Edits to a nanobody designed against a SnoaL-like polyketide cyclase

The target is a bacterial SnoaL-like polyketide cyclase, possibly a single domain of it, with the sequence MKGFEGYMGVLAMMRGAMPDIQWKIEETISEGDKILVRYTMTGTQTQPLMGMPATGKKICVTAMNIYEFKDGKIIREHGLPDMFSLLMQLGVIPVPGQ

The starting nanobody, numbered sequentially like the target, is QVQLQESGGGLVQPGGSLRLSCAASGFTDDILLMRWYRQAPGEEREFVAFIIVIGGVTNYADSVKGRFTISRDNGKNTLYLQMNSLKPEDTAVYFCVADNLFSPPSWGQGTQVTVSS

This is the structural model for those sequences.
């Protein structure tokens, strides 16, 4: 995956598997022309995802994006979801210590 | 999806003041920031100001710094633009814009501001 385009491909896959997916912004931090955003993604896996059949499981996963602005426009974006939490909540990997 | 409705535009003399409002309704949890843009006849849309919804950090175009103030009322989901020391070059249609995380920006219909003697 490369930058914004690769991340948008992952988001399209997530929307397909979780049609009820929603995002909620939890906090932001600003420095100069950059904004860091922490948000939660919520949804229910009702379609296959990454080779895993539909599980019916609900997820609530934290992610962070950094945005860079120029003249009031977003010119760069980099997102980083908590993939380990996602995989644990979907039952793909075990919860540590259990 | 968020819906945006601007109000408060009008005719004002140079040196005067106006306060624009933008009411937001619908789903607002994924709005990163809200903006004012303006467009004069025959010109491209021009950035005026934005405010980050959480934290309230503001940013202004150089042409309006010190004269315009962007703010929000958290309880009413309303965006404001206080415009002071207005000049004829501020004449434009002013648009409220909401930047969602993973959706195209939502735009209001615009409100006309005319600064003329």
């Amino acid at each position: 995956m490369k930058g914004f385009e690769g991340y948008m491909g992952v988001l399209a896959m997530m929307r397909g598997a979780m049609p009820d997916i929603q995002w909620k912004i939890e906090e932001t931090i600003s420095e100069g022309d950059k904004i860091l955003v922490r948000y939660t993604m919520t949804g229910t896996q009702t379609q296959p995802l990454m080779g895993m059949p539909a599980t019916g499981k609900k997820i609530c996963v934290t992610a962070m994006n950094i945005y860079e602005f120029k003249d009031g426009k977003i010119i760069r974006e980099h997102g980083l979801p908590d993939m380990f939490s996602l995989l644990m909540q979907l039952g793909v990997i075990p919860v540590p210590g259990q | 999806q968020v819906q945006l409705q601007e109000s408060g535009g009008g005719l004002v003399q140079p040196g005067g003041s106006l306060r624009l409002s933008c009411a937001a309704s619908g789903f607002t949890d994924d709005i990163l920031l809200m903006r004012w843009y303006r467009q004069a006849p025959g010109e491209e849309r021009e950035f005026v100001a934005f405010i980050i919804v959480i934290g309230g950090v503001t940013n202004y175009a150089d042409s309006v710094k010190g004269r315009f103030t962007i703010s929000r009322d958290n309880g009413k989901n309303t965006l404001y633009l206080q415009m002071n020391s207005l000049k004829p070059e501020d004449t434009a249609v002013y648009f409220c814009v909401a930047d969602n995380l993973f959706s195209p920006p939502s735009w209001g219909q615009g409100t006309q501001v005319t600064v003329s003697s």

All structures and binding outcomes here are computed predictions, and none has been measured.

Round 1 changes the binder's R to L at position 35, in CDR1. The variant is predicted to bind the target far worse than the starting design. R35 donates a hydrogen bond to the backbone of G72, in a target loop, and the leucine variant yields no reliable model of the complex. Leucine cannot make that bond, which may matter in this setting. The starting sequence remains the working design.

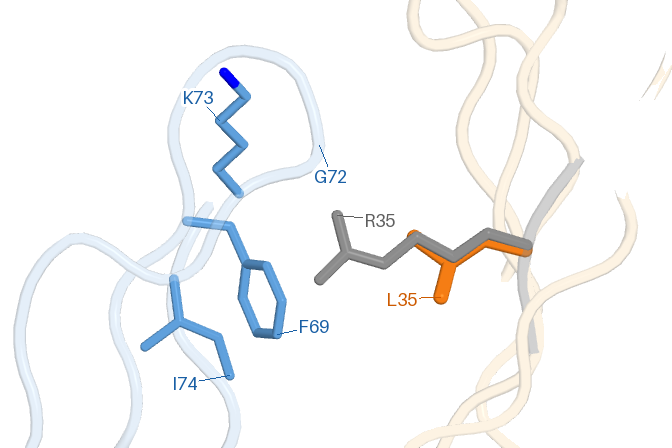
R to L at position 35, laid onto the earlier pose near target F69, G72, K73 and I74, with the old side chain gray, the new one orange and target residues blue. Only one of the repeated predictions is pictured each time, with dashes for its possible hydrogen bonds; the text counts only contacts that most of the models share.

Round 2 combines D to Y at position 29, in CDR1, with L to G at position 101, in CDR3. Predicted binding goes down. In the working design, D29 rests against target K24 and pairs backbone to backbone with I25, while L101 lies against target I25, Y39 and Y67. The variant has no dependable pose. Glycine gives up a hydrophobic side chain and tyrosine removes a charge beside a lysine, so either could be responsible.

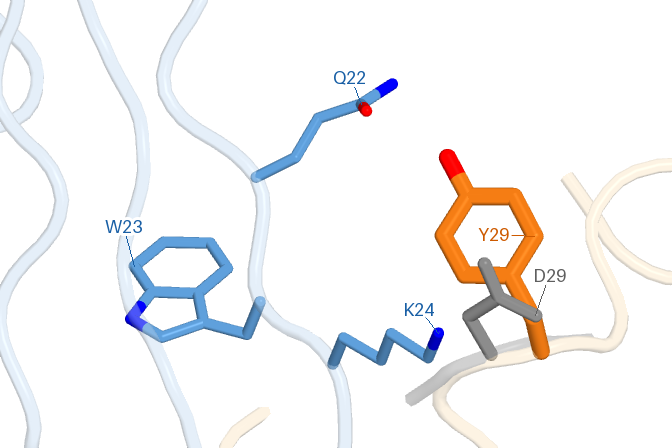
D to Y at position 29, overlaid on the earlier pose beside target Q22, W23 and K24.

Round 3 pairs D to W at position 29 with L to Y at position 101. With these edits, binding is likely to be much poorer. The model cannot place the variant with confidence. Both the aspartate beside target K24 and the leucine against I25, Y39 and Y67 become large aromatics, which may crowd either site.

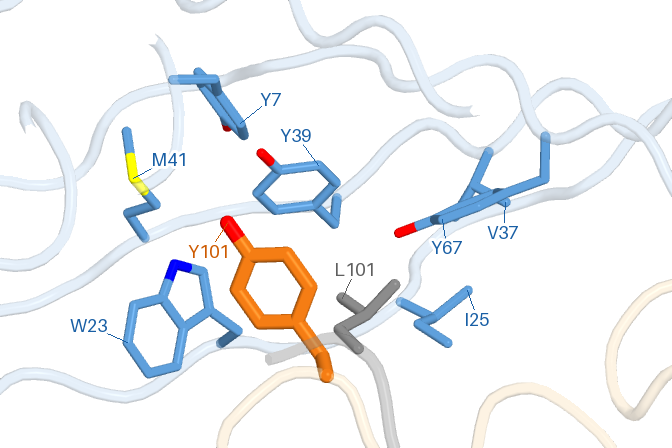
L to Y at position 101, overlaid on the earlier pose among target I25, V37, Y39 and Y67.

Round 4 makes D to M at position 30, in CDR1, and L to W at position 101. Carrying both, the binder is expected to form a far weaker interaction than the working design. D30 originally lies against target W23, and no trustworthy pose emerges for the variant. Tryptophan may be too large for the space L101 occupies, but the methionine could also contribute.

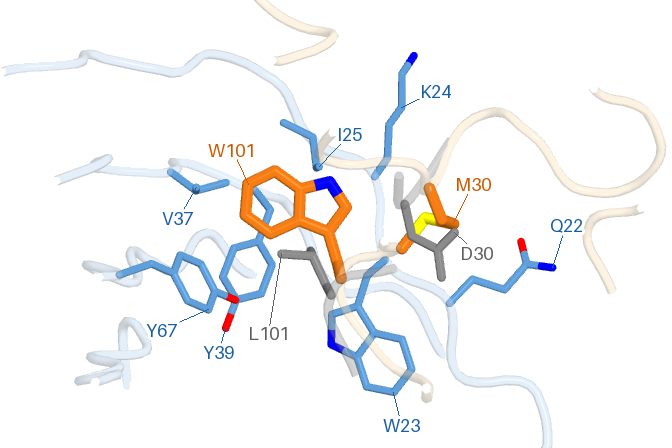
L to W at position 101 and D to M at position 30, overlaid on the earlier pose near target W23, I25, Y39 and Y67.

Round 5 combines R to L at position 35 with L to P at position 101. Versus the working design, this variant is probably much the stronger binder, and both edits are carried forward. L35 lies against target G72 in place of the arginine's hydrogen bond, and the binder's framework Y37 gains a bond to the backbone of target D71. P101 keeps the contact with target Y67, leaves I25 and Y39, and forms a backbone hydrogen bond to Y7. Binder L32 shifts from target Y67 to F69, I54 reaches target E27, and F50 and V57 ease away from target G72 and S30.

The leucine edit alone scores poorly in round 1, so proline makes the difference when L35 is present, perhaps by holding CDR3 in a shape that fits. Whether proline would help alongside R35 is untested.

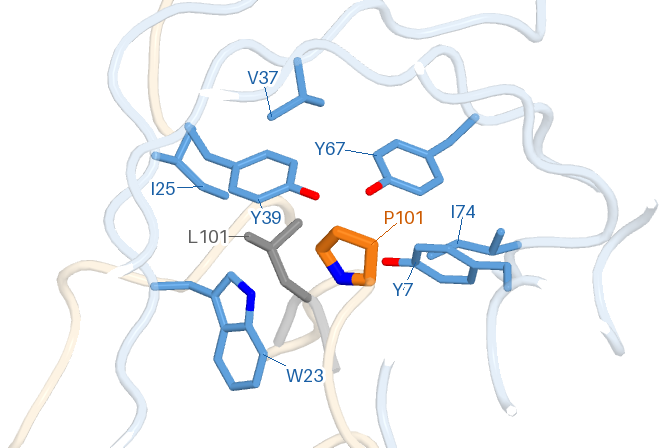
L to P at position 101, with target Y7, I25, Y39 and Y67.

Round 6 changes F to I at position 102, in CDR3. The variant is predicted to be a far worse binder than the working design. F102 sits against target W23, I25 and Y39, with a backbone hydrogen bond to the helix residue R15. With isoleucine, the complex cannot be modelled reliably. A smaller, branched side chain probably cannot replace a flat ring in this aromatic pocket.

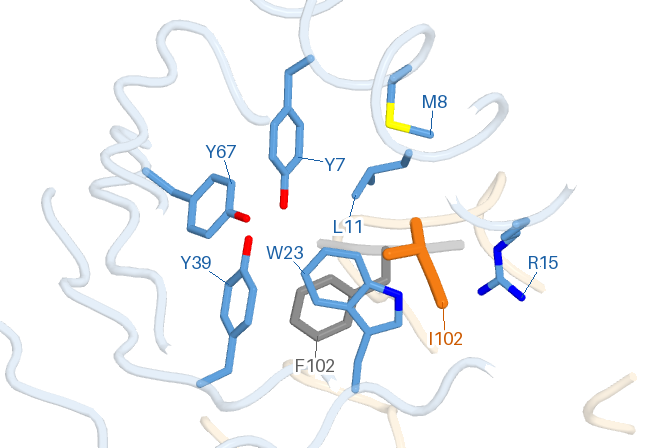
F to I at position 102, with target Y7, L11, R15, W23 and Y39.

Round 7 makes D to K at position 29 and L to I at position 35. Computed binding drops sharply. K29 holds no consistent contact, losing both target K24 and the backbone pairing with I25, and the new isoleucine only grazes target G72. Binder L32 and I54 also lose target F69 and E27, respectively. Repulsion between K29 and target K24 is plausible, although the edits are not tested separately.

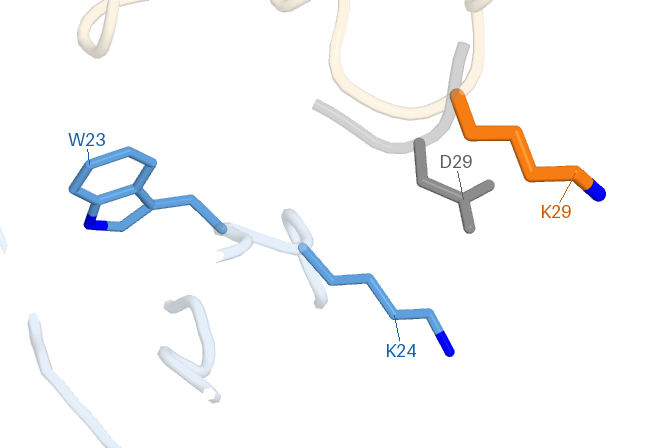
D to K at position 29, with target W23 and K24.

Round 8 pairs D to E at position 30 with S to Q at position 103, in CDR3. Once these edits are made, binding is likely to be poorer. E30 keeps the contact with target W23 and adds a hydrogen bond to its backbone, while Q103 brushes target R15 as lightly as the serine does. These contacts do not explain the decline.

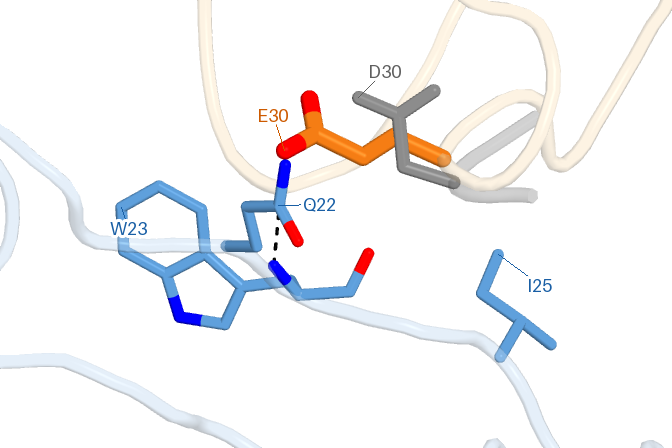
D to E at position 30, with target Q22, W23 and I25.

Round 9 changes F to Y at position 102. Carrying tyrosine, the binder has a far weaker predicted interaction than the working design. The phenylalanine's fit against target W23, I25 and Y39 gives way to an uncertain pose. Only a hydroxyl is added, which suggests that the pocket lacks room or a partner for it. Together with round 6, this points to a need for both the shape and the nonpolar character of phenylalanine.

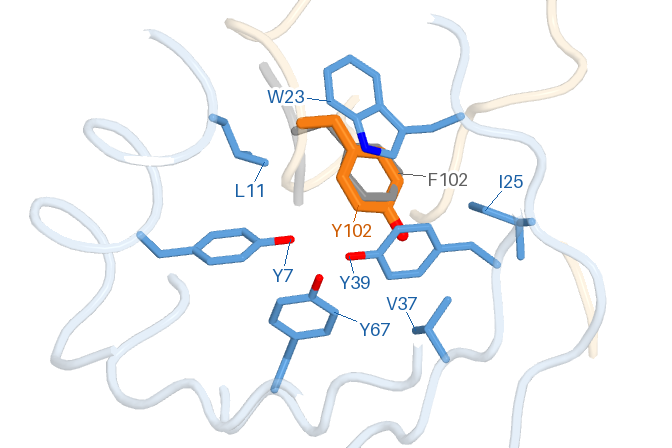
F to Y at position 102, with target Y7, L11, W23, I25 and Y39.

Round 10 combines P to I at position 101 with S to E at position 103. Versus the working design, the variant is probably much the weaker binder. No credible pose remains to preserve the contacts of P101 with target Y7 and Y67. Glutamate might be expected to suit the nearby target R15, but any benefit is hidden, possibly by the loss of proline's backbone constraint.

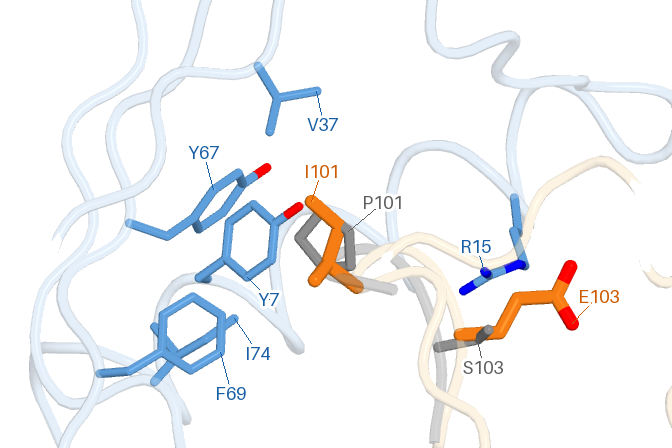
P to I at position 101 and S to E at position 103, with target Y7, R15, Y67 and F69.

Round 11 makes D to S at position 29 and L to I at position 32, both in CDR1. The variant is modelled as a far worse binder than the working design. D29 adjoins target K24 and I25, and L32 fills a hydrophobic patch formed by target I25, I35, V37 and F69. The variant's placement is unresolved. The lost charge or isoleucine's branching close to the backbone could each account for this.

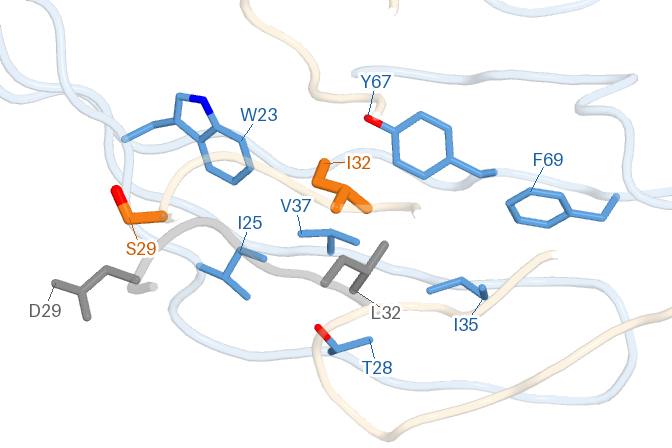
L to I at position 32 and D to S at position 29, with target W23, I25, I35, V37 and F69.

Round 12 pairs L to I at position 33, in CDR1, with F to V at position 50, in CDR2. Predicted binding falls steeply. I33 touches target F69 as leucine does, while V50 loses the phenylalanine's faint contact with target G72. Binder I52 and I54 also slip from target T28 and E26, respectively. The ring at 50 may help support CDR2, but its role cannot be separated from the edit at 33.

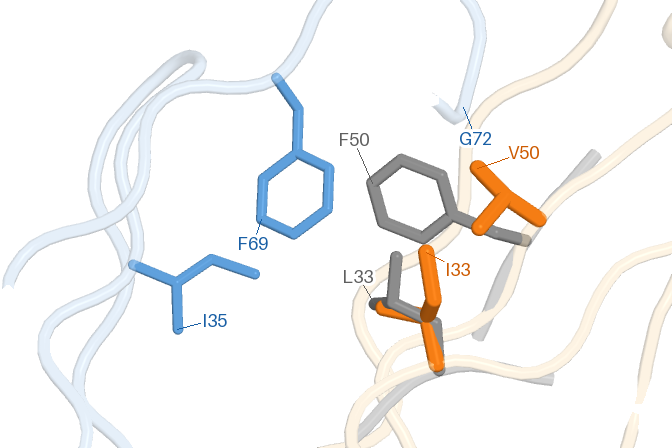
L to I at position 33 and F to V at position 50, with target I35, F69 and G72.

Round 13 changes F to L at position 27, in CDR1. With this edit, binding is likely to be better, and the variant becomes the working design. F27 only skims target Q22 and W23, and L27 makes no lasting contact. Binder F50 gains target I35, while I54 leaves target E26 and E27. The benefit appears indirect, perhaps a resettling of the loops, and the contacts do not clearly explain it.

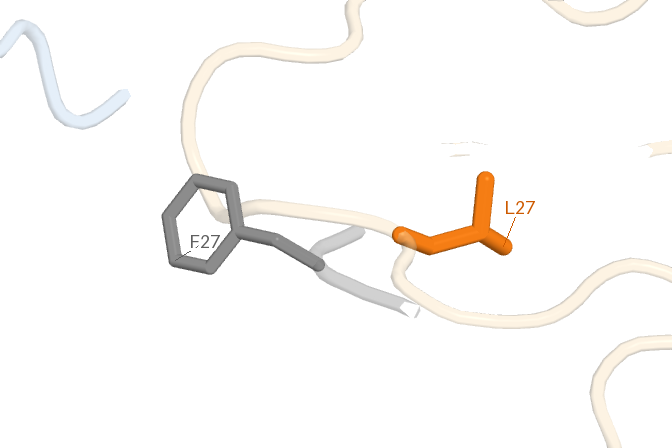
F to L at position 27, with the old binder laid onto the new pose and no target residue close enough to draw.

Round 14 combines F to Y at position 50 with N to S at position 100, in CDR3. Carrying both, the binder is expected to interact more strongly than the working design, and both are kept. Y50 stays against target I35 but leaves G72. Neither residue at 100 touches the target consistently, yet binder S103 gains a hydrogen bond to target R15. The serine at 100 may adjust CDR3, though neither edit can be credited alone.

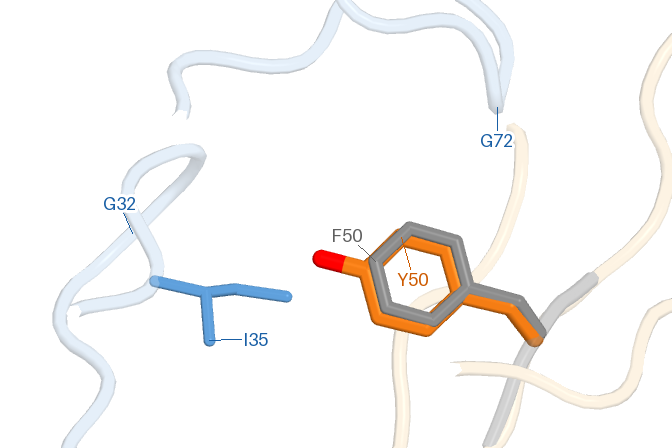
F to Y at position 50, with target G32, I35 and G72.

Round 15 changes D to R at position 30. Versus the working design, this variant is probably a far weaker binder. D30 lies against target W23, whereas the arginine variant finds no convincing pose. Since variants with methionine or glutamate here also fare worse, albeit with other edits, the site may prefer a short side chain, and the reversed charge could add to the cost.

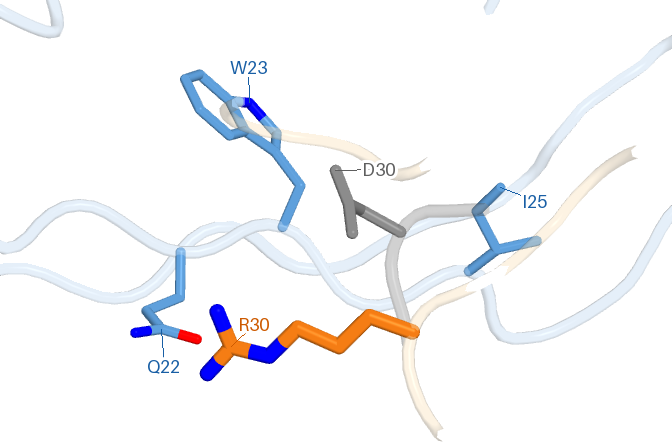
D to R at position 30, overlaid on the earlier pose beside target Q22, W23 and I25.

Round 16 changes P to A at position 101. The variant is predicted to bind far worse than the working design. P101 contacts target Y7 and Y67, and alanine leaves the complex without a well-defined pose. This single edit shows that smallness is not enough, and suggests that proline's ring matters through its rigidity, its fit against Y67, or both.

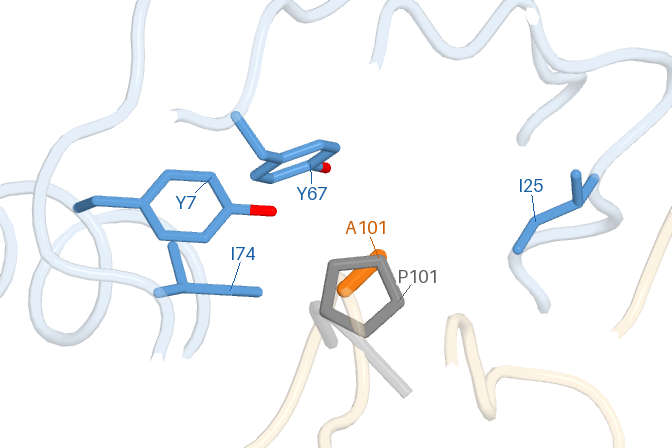
P to A at position 101, with target Y7, I25, Y67 and I74.

Round 17 makes I to R at position 54, in CDR2, and P to L at position 101. Modelled binding goes down markedly. R54 keeps the contact with target I25 and the backbone bond to T28, and adds contact with E26, including a bond to its backbone. L101 retains target Y7 and Y67 and reaches F69 and I74, while binder L35 loses target G72. The broader contacts do not account for the result. Losing proline is a plausible cause, but the arginine may share responsibility.

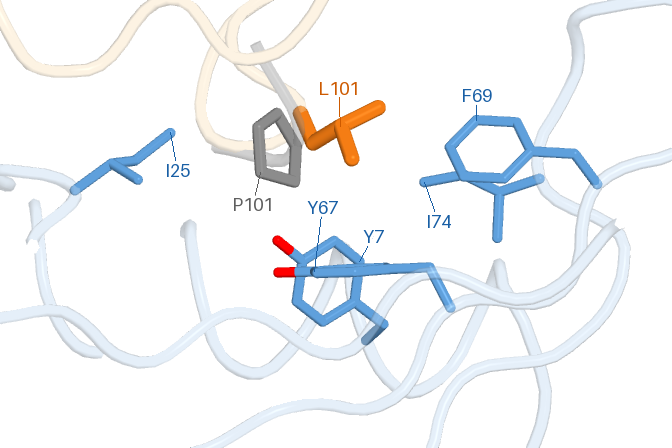
P to L at position 101, with target Y7, Y67, F69 and I74.

Round 18 changes D to K at position 99, in CDR3. With this edit, binding is likely to be much poorer. D99 hardly reaches target G72, whereas K99 forms a hydrogen bond to its backbone. That gain does not explain the outcome. The reversed charge may disturb CDR3 or sit badly near target K73.

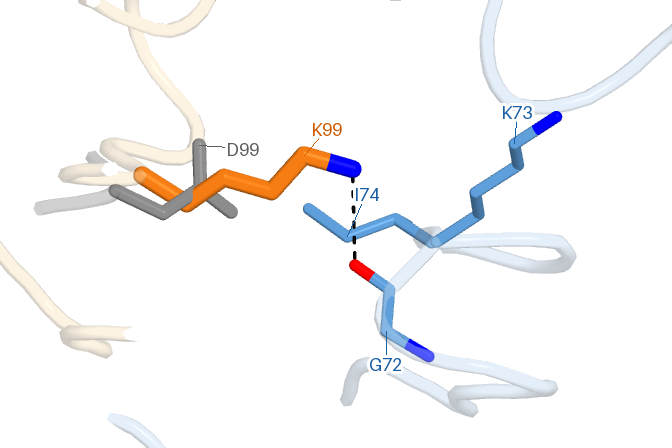
D to K at position 99, with target G72, K73 and I74.

The best design overall is the one from round 14, predicted to bind far better than the start and modelled with a confident interface. It carries F to L at position 27, R to L at 35, F to Y at 50, N to S at 100 and L to P at 101.

Its sequence is QVQLQESGGGLVQPGGSLRLSCAASGLTDDILLMLWYRQAPGEEREFVAYIIVIGGVTNYADSVKGRFTISRDNGKNTLYLQMNSLKPEDTAVYFCVADSPFSPPSWGQGTQVTVSS

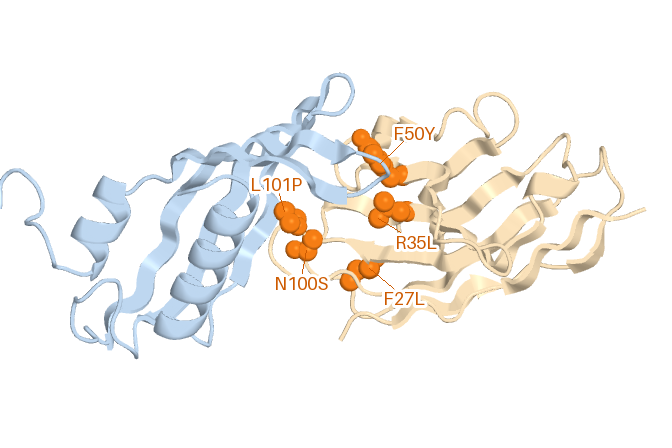
The whole final complex, with the target pale blue, the binder pale orange and the side chains that differ from the start as orange spheres.

The predictions favor a binder that covers the target's hydrophobic strands and anchors its backbone at their margins. The clearest preferences are in CDR3: proline at 101, against target Y7 and Y67, and phenylalanine at 102, against W23, I25 and Y39, with S103 bonding to target R15. In CDR1, they favor keeping short acidic residues at 29 and 30 along the target's W23 to I25 strand, and leucines at 32 and 33 on the patch around F69, although much of this evidence comes from paired edits. Leucine is preferred to phenylalanine at 27.

Binder L35, Y37 and F47 meet the target's D71 and G72 loop, with L35 favored only in the company of P101. In CDR2, an aromatic at 50 and isoleucines at 52 and 54 cover target I35, T28 and I25. The predictions argue against replacing P101, putting a branched or hydroxyl-bearing side chain at 102, or introducing positive charge at 30, 99 and possibly 29. They also caution against judging an edit by its added hydrogen bonds, since several variants gain one and are still predicted to bind worse.